The target is a Tn3 transposase DDE domain-containing protein from an unclassified Streptomyces.

Target sequence: MCGLLVTAGILPPRDENLALLTNWVARTVAELPTRHANLIRPFAEWHIIRDARRRSSRGRYTYAAHKGDCGNVLAAINFLNWLGTQHLSLSQLQQRHLDTWAIERPTLRSRSIPFLCWSTARRLCPPDLVIERSAAQLPGHFQAE

Starting antibody Fv, numbered sequentially along each chain: VH: EVQLQESGAELMKPGASVKISCKATGYNFIKFSIEWIKQRPGHSLEWIGEIVIKLGLIYYNEKVKGKVTFTADASSNTAYMQLSSLTSEDSAVYYCARDKKALDYWGQGTTLTVSS VL: DIELTQSPATLSVTPGDSVSLSCRASQSVEDLLHWYQQKSHESPRLLIKYANQLESGIPSRFSGSGSGTDFTLSINSVETEDFGVYFCQQNSGTTVTFGGGTKLDIK

Predicted structure:
Amino acid sequence: MCGLLVTAGILPPRDENLALLTNWVARTVAELPTRHANLIRPFAEWHIIRDARRRSSRGRYTYAAHKGDCGNVLAAINFLNWLGTQHLSLSQLQQRHLDTWAIERPTLRSRSIPFLCWSTARRLCPPDLVIERSAAQLPGHFQAE
Amino acid sequence: EVQLQESGAELMKPGASVKISCKATGYNFIKFSIEWIKQRPGHSLEWIGEIVIKLGLIYYNEKVKGKVTFTADASSNTAYMQLSSLTSEDSAVYYCARDKKALDYWGQGTTLTVSS
Amino acid sequence: DIELTQSPATLSVTPGDSVSLSCRASQSVEDLLHWYQQKSHESPRLLIKYANQLESGIPSRFSGSGSGTDFTLSINSVETEDFGVYFCQQNSGTTVTFGGGTKLDIK
């Protein structure tokens, strides 16, 4: 629908995959409780979308990339929900909690690393956490779910 | 019309417990968090914590951990805050507020007085 | 916790004056800073959300500006109903904090 003006040559070309991401983020954040929205929106907009815009400007933003970026945002949301079931906020996060997350949710843990790194840089959680573990966390190390 | 109605003023003895209610009307109660705020006379507002009703999640200010307990009853659209082991430091006005991006609706406040 | 410092603590003005109230955060809260008015014996009332978005039903003489760490609430042509205490509040982190307040008094 939104691409009709672009194909007519009236407006600059629009990256449809970037538009899918930005629209999805807006809708997803709108459905979150304020506490989670305020933690997720900056990550989604200033880390995920900002990086996607750079890739789009170089013609390197694919449909698969957009799905991956959405997945990273969903993993962040799932991590916050899980942390809440532990009666914890990000500021109370300790290494033992991250280790438990990795054991209970290995696929989501991999996807949540960008949010955890971003959160540490924003001082939302304690600075001495080890977000990425040693060789057992390398790409291609498959774990049964 | 959105409205938050708190329970009436309480006069309590040290060591007792009290439960303050916050009844919500005019909106979907479970959709938005309820925040609890303390204000001692002549002091600023102090955040006590929140209950994320939709997800069943509760967050307390570390300064009041062990002092307060939040609950909610979706069938009556009512949030509750229980304060235990009361001391004179607990004498204050307590507000509940709806968190929709900001605290857009506030209860009228519940005055708690703890005296020996 | 993110500390919010409001200044001045008290501001005495005559109706019709224009005023600016300051709120400074100890670290960036981006635009996640909100302003409230509390009149004597009343609950706080939301005035401005997201630093500069006027809440529905609030007079247009109120405005907000700033981002990051430095924020300003402005009242153009103060009216007698505007006297009271003004609080800033942030919800950008894992905790919610309020400033100490600025009392707006009649001169």

All structures and outcomes described here are computational predictions, not measurements.

Following heavy Ser33Ile + light Gly93Leu, predicted affinity falls sharply from that of the starting design. Originally, heavy Ser33 only grazes target Pro33, and light Gly93 grazes target Leu39 and Leu124. The candidate cannot be placed reliably, perhaps because one or both sites lack room for a branched side chain.

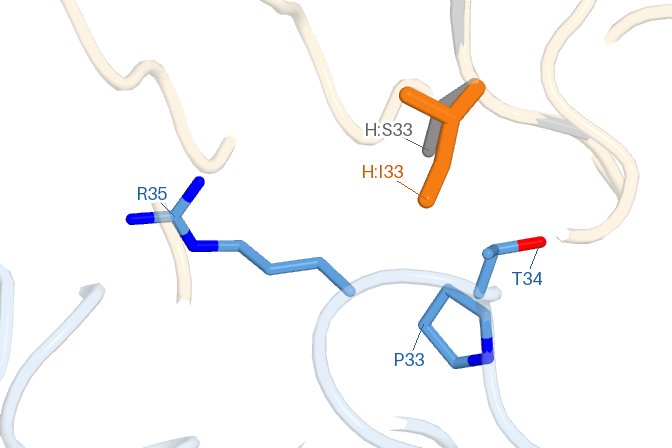
Heavy Ser33Ile overlaid on the earlier pose, with the old side chain gray, the new one orange and target Pro33, Thr34 and Arg35 blue. Dashes in these pictures mark polar contacts in a single prediction; only those that persist from model to model count as bonds in the text.

Checked in silico, light Asp31Asn + light Gly93Asp looks like a major downgrade. Asparagine lacks the charge with which light Asp31 forms a salt bridge to target Arg41, while light Asp93 brings a charge to a site beside target leucines. Either could be costly, but no dependable pose emerges to show which.

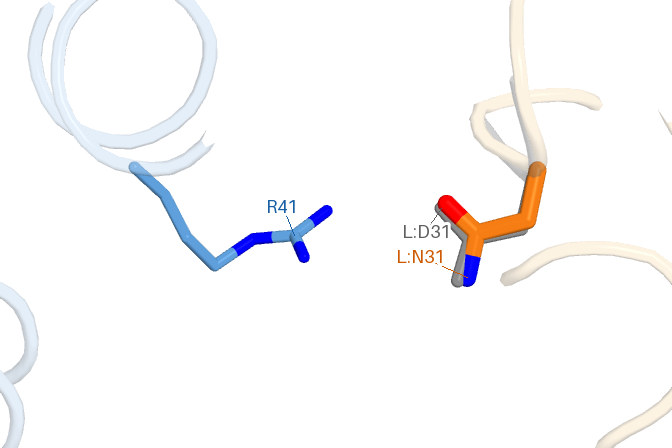
Light Asp31Asn overlaid on the earlier pose, with target Arg41.

Relative to the starting design, heavy Lys100Gln + light Leu32Gln weakens the predicted association. Heavy position 100 stays marginal. Light Gln32 still rests against target Asn38 and now hydrogen-bonds to its backbone, and light Tyr50 also bonds to that residue. These added contacts do not explain the decline.

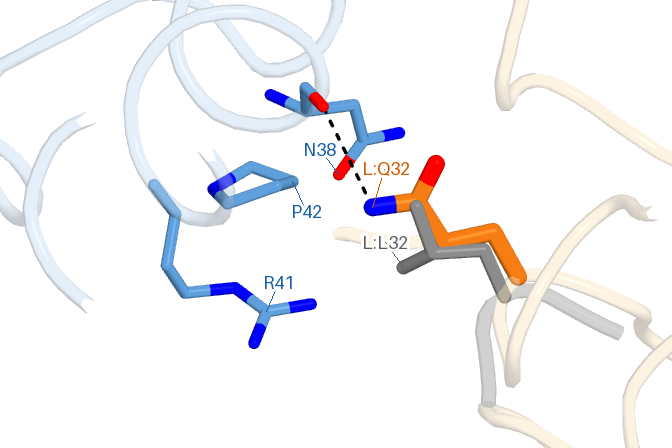
Light Leu32Gln with target Asn38, Arg41 and Pro42.

When heavy Val52Phe + heavy Asp99Gly is introduced, predicted binding declines steeply. Beforehand, heavy Val52 lies against target Pro33, and heavy Asp99 holds target Thr34 through packing and a backbone hydrogen bond. The new pose is uncertain; crowding by the ring or a looser CDR-H3 may be responsible.

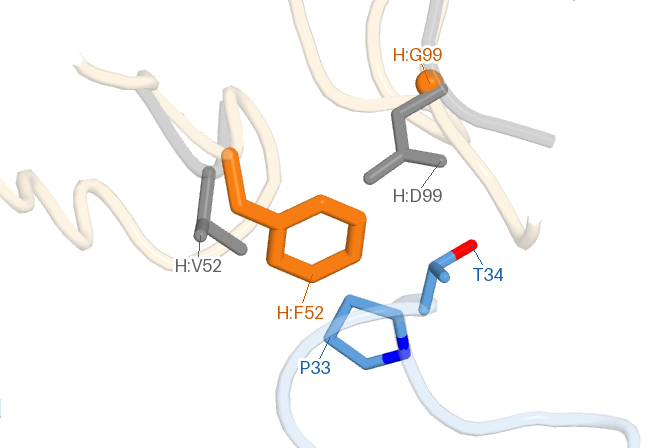
Heavy Val52Phe + heavy Asp99Gly overlaid on the earlier pose, with target Pro33 and Thr34.

Modelled affinity following heavy Leu55Asn + light Asn91Leu decreases from that of the starting design. Heavy Asn55 gives up the packing against target Pro33. Light Leu91 keeps its backbone hydrogen bond to target Asn38 but cannot supply the side-chain bond. New hydrogen bonds from heavy Tyr59 and Asp99 apparently do not compensate.

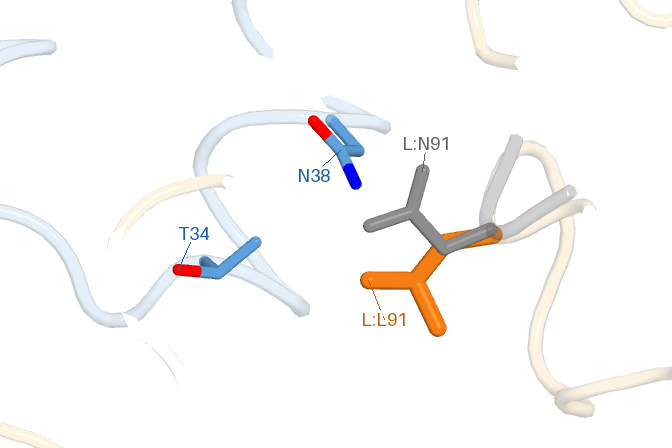
Light Asn91Leu with target Thr34 and Asn38.

In silico, light Glu30Phe + light Ser92Leu looks like an upgrade. Light Glu30 touches target Pro42 and forms a salt bridge with Arg122; phenylalanine instead lies against Pro42, Trp118 and Arg122, a surface plausibly suited to an aromatic ring. Light Leu92 settles against target Leu124, which serine only brushes, and light Gln27 gains a hydrogen bond to the target Arg122 backbone. Both substitutions are carried forward in the best design so far.

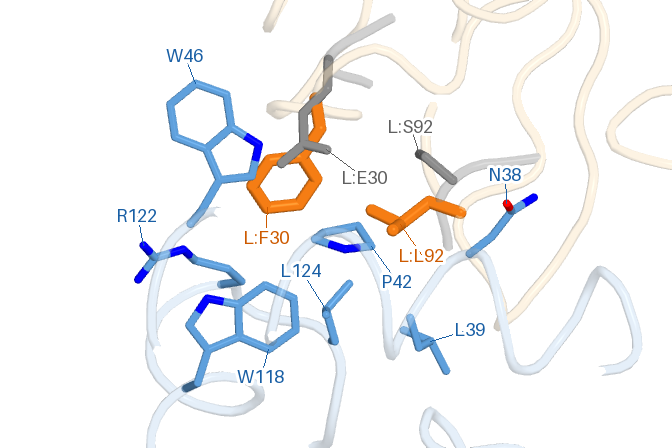
Light Glu30Phe + light Ser92Leu with target Pro42, Trp118, Arg122 and Leu124.

Relative to the best design so far, light Leu32Arg + light Leu92Tyr greatly weakens the modelled association. Light Arg32 adds a hydrogen bond to target Asn38 but sits near target Arg41, where repulsion is likely. Light Tyr92 reaches target Pro42 as well as Leu124, while light Phe30 loses touch with target Arg122.

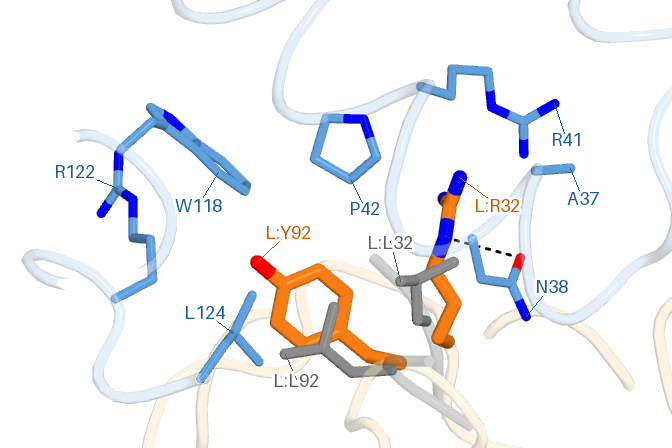
Light Leu32Arg + light Leu92Tyr with target Asn38, Arg41, Pro42 and Leu124.

When light Phe30Asp + light Thr94Asp enters the best design so far, predicted binding holds steady. Light Asp30 exchanges the ring's packing for a salt bridge to target Arg122. Light Asp94 keeps the backbone bond to target Arg35 and adds hydrogen bonds to Ser89 and Ser91. Gains and losses may cancel, and neither substitution is kept.

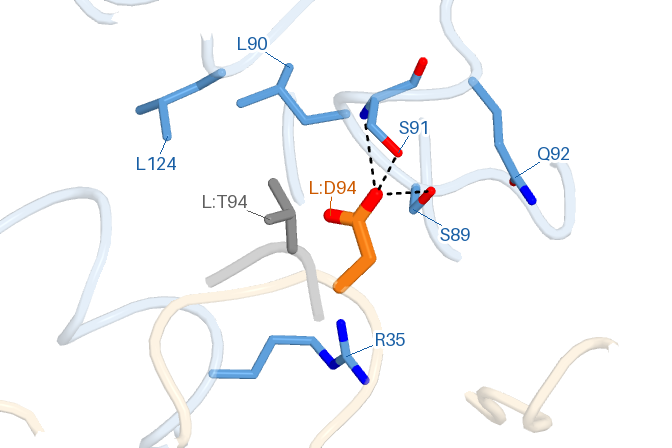
Light Thr94Asp with target Arg35, Ser89 and Ser91.

Computed affinity following heavy Tyr59Ser + light Gly93Met drops far below that of the best design so far. The heavy Tyr59 ring covers target Arg35, Leu88 and Ser89, whereas serine offers only a hydrogen bond to Arg35. Light Met93 reaches target Leu124, but light positions 93 and 94 lose their backbone bonds to target Arg35. Both substitutions may loosen the hold on this arginine.

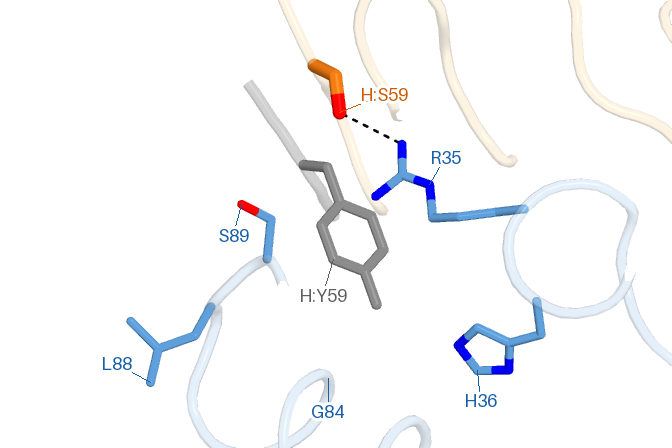
Heavy Tyr59Ser with target Arg35, Leu88 and Ser89.

Assessed computationally, light Phe30Leu + light Thr94Ile looks like a large downgrade. Light Leu30 retains target Pro42 but not Trp118 or Arg122, suggesting that hydrophobicity alone does not replace the ring. Light Ile94 picks up target Ser89 as heavy Tyr59 loses it.

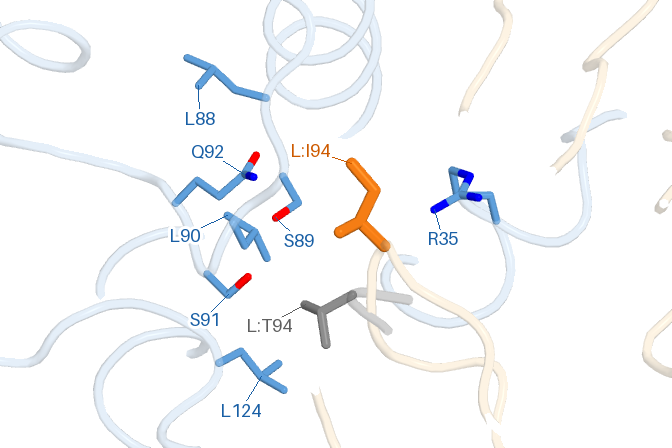
Light Thr94Ile with target Arg35, Ser89 and Ser91.

Against the best design so far, heavy Leu55Met + light Gly93Phe weakens the predicted association. Heavy Met55 keeps target Pro33 and adds His36. Light Phe93 meets target Leu90 but forfeits the glycine's backbone bond to target Arg35, which may matter more than the extra packing.

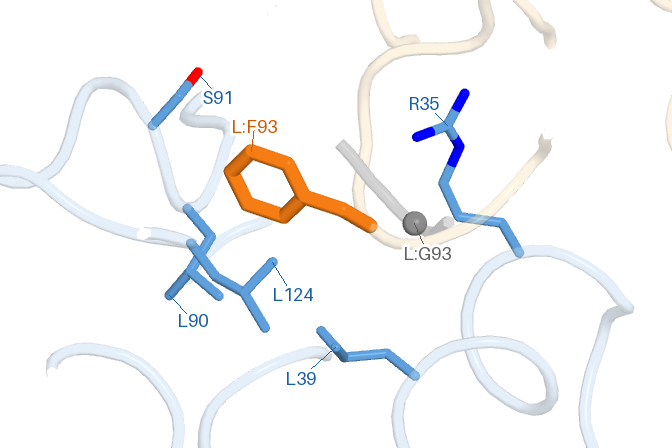
Light Gly93Phe with target Arg35, Leu39 and Leu90.

When heavy Lys101Thr + light Phe30Thr is introduced, modelled binding declines markedly. Heavy position 101 keeps its backbone bond to target Thr34. Light Thr30 touches target Trp46 in place of Pro42, Trp118 and Arg122, so loss of the ring is the likelier cause, although it is not isolated.

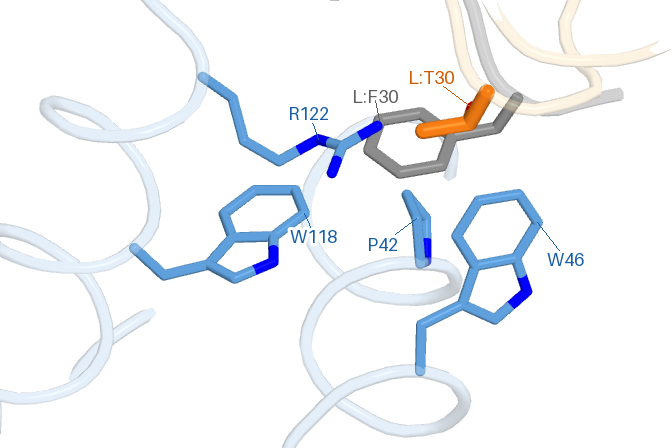
Light Phe30Thr with target Pro42, Trp46, Trp118 and Arg122.

Predicted affinity following heavy Leu57Ile + light Tyr50Lys stays near that of the best design so far. Heavy Ile57 rests on target Gly84 as leucine does. Light Lys50 replaces a peripheral tyrosine and brings positive charge near target Arg41, with no evident net penalty. The candidate is not carried forward.

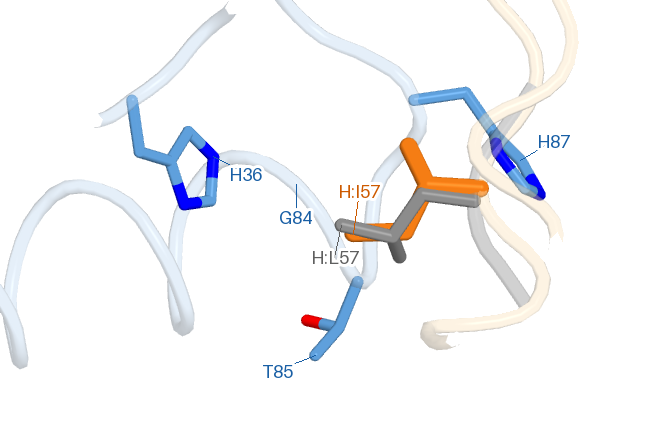
Heavy Leu57Ile with target His36, Gly84 and His87.

In silico, light Asp31Ser + light Gly93Arg looks like a severe downgrade. Light Ser31 loses the salt bridge to target Arg41. Light Arg93 leaves target Arg35, bonding instead to the Arg123 backbone and lying against Leu124. The binder shifts, and light Phe30 parts from target Trp118, suggesting disruption beyond the substituted sites.

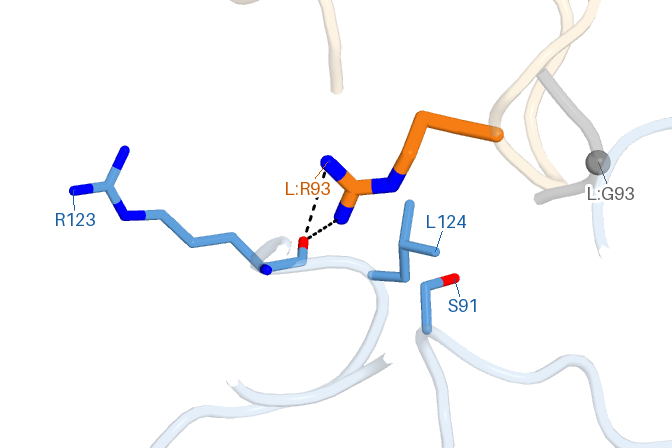
Light Gly93Arg with target Ser91, Arg123 and Leu124, the earlier binder overlaid on the new pose.

Relative to the best design so far, heavy Leu57Thr + light Leu92Val strengthens the predicted association. Heavy Thr57 stays against target Gly84 and adds a hydrogen bond to its backbone, a plausible benefit of the hydroxyl. Light Val92 largely withdraws from target Leu124, and light Gln27 gains a bond to the target Arg123 backbone. These gains seem to outweigh the packing lost, including that of heavy Val52 and Leu55 against target Pro33. Both substitutions are kept.

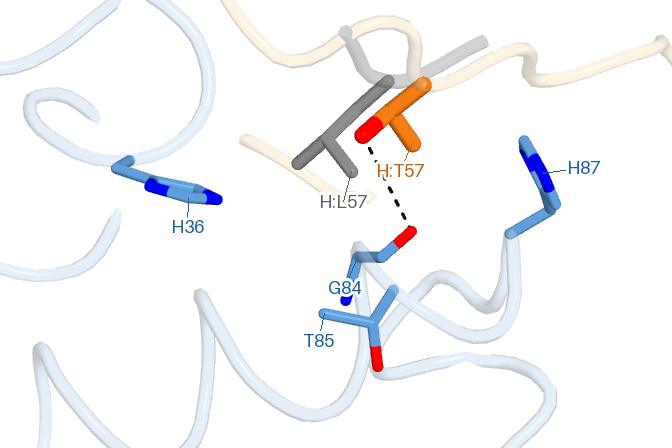
Heavy Leu57Thr with target His36, Gly84 and His87.

When heavy Ile53Leu + light Gly93Met is added to this design, predicted binding falls steeply. Neither residue at heavy position 53 contacts the target consistently. Light Met93 keeps its backbone bond to target Arg35 and nestles against Leu39, Ser89 and Leu90, but light Thr94 loses its own bond to that arginine. A side chain here may distort CDR-L3.

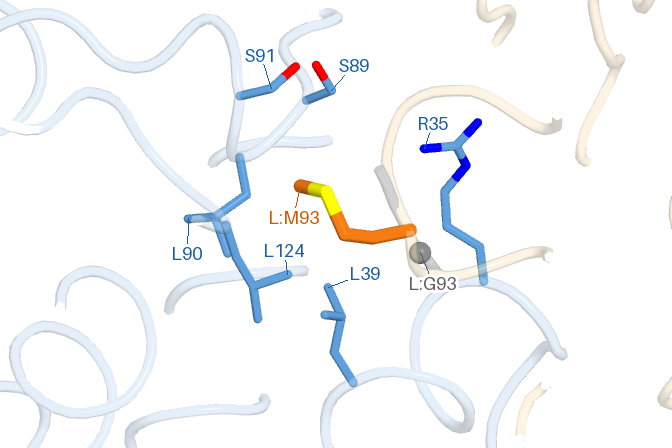
Light Gly93Met with target Arg35, Leu39, Ser89 and Leu90.

Computed affinity following heavy Lys101Arg + light Thr94Asp decreases from that of the best design so far. Heavy Arg101 adds hydrogen bonds to target Thr34 and the backbones of Val29 and Leu32. Light Asp94 adds a salt bridge to target Arg35 and hydrogen bonds along Ser89 to Ser91. However, heavy Thr57, Ile58 and Tyr59 lose contacts with target Gly84, His87 and Leu88, respectively. These losses, or the cost of burying charges, may outweigh the gains.

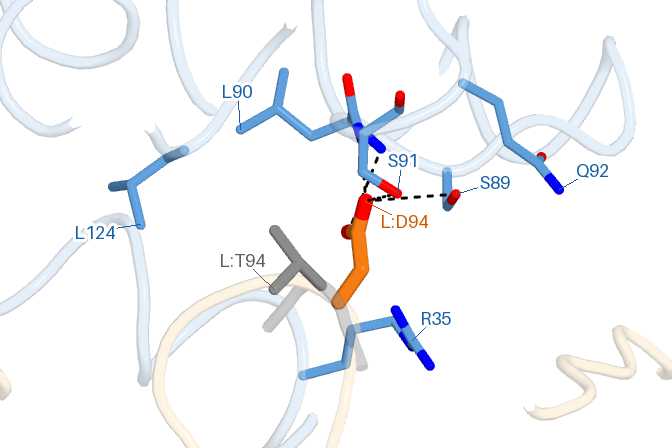
Light Thr94Asp with target Arg35, Ser89, Leu90 and Ser91.

The best design overall carries heavy Leu57Thr + light Glu30Phe + light Ser92Val. It is predicted to bind far better than the starting design, with a confidently modelled interface.

Final sequence: VH: EVQLQESGAELMKPGASVKISCKATGYNFIKFSIEWIKQRPGHSLEWIGEIVIKLGTIYYNEKVKGKVTFTADASSNTAYMQLSSLTSEDSAVYYCARDKKALDYWGQGTTLTVSS VL: DIELTQSPATLSVTPGDSVSLSCRASQSVFDLLHWYQQKSHESPRLLIKYANQLESGIPSRFSGSGSGTDFTLSINSVETEDFGVYFCQQNVGTTVTFGGGTKLDIK

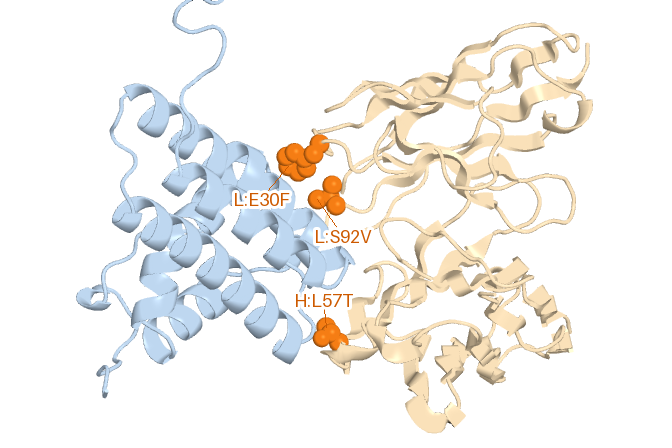
The final complex, with the target pale blue, the binder pale orange and side chains that differ from the start as orange spheres.

The predictions favor a binder that surrounds the target helix bearing Thr34, Arg35, Asn38 and Arg41. Acidic side chains at heavy 50 and light 31 pair with target Arg35 and Arg41, respectively, and the heavy Tyr59 ring spans target Arg35 and the His87 to Ser89 loop. Light Leu32 and the light Asn91 amide hold target Asn38. Backbone bonds run from heavy 99 and 101 to target Thr34, and from light 93 and 94 to target Arg35.

Around this core, the favored choices are an aromatic ring at light 30 against target Pro42, Trp118 and Arg122, a small hydroxyl-bearing residue at heavy 57, and a modest aliphatic residue at light 92. Because substitutions come in pairs, individual preferences remain inferences. The most consistent is for glycine at light 93, since every candidate replacing it fares worse. The predictions also discourage positive charge at light 32, neutralizing light Asp31, removing the heavy Tyr59 ring, and adding contacts at the expense of the backbone bonds to target Arg35.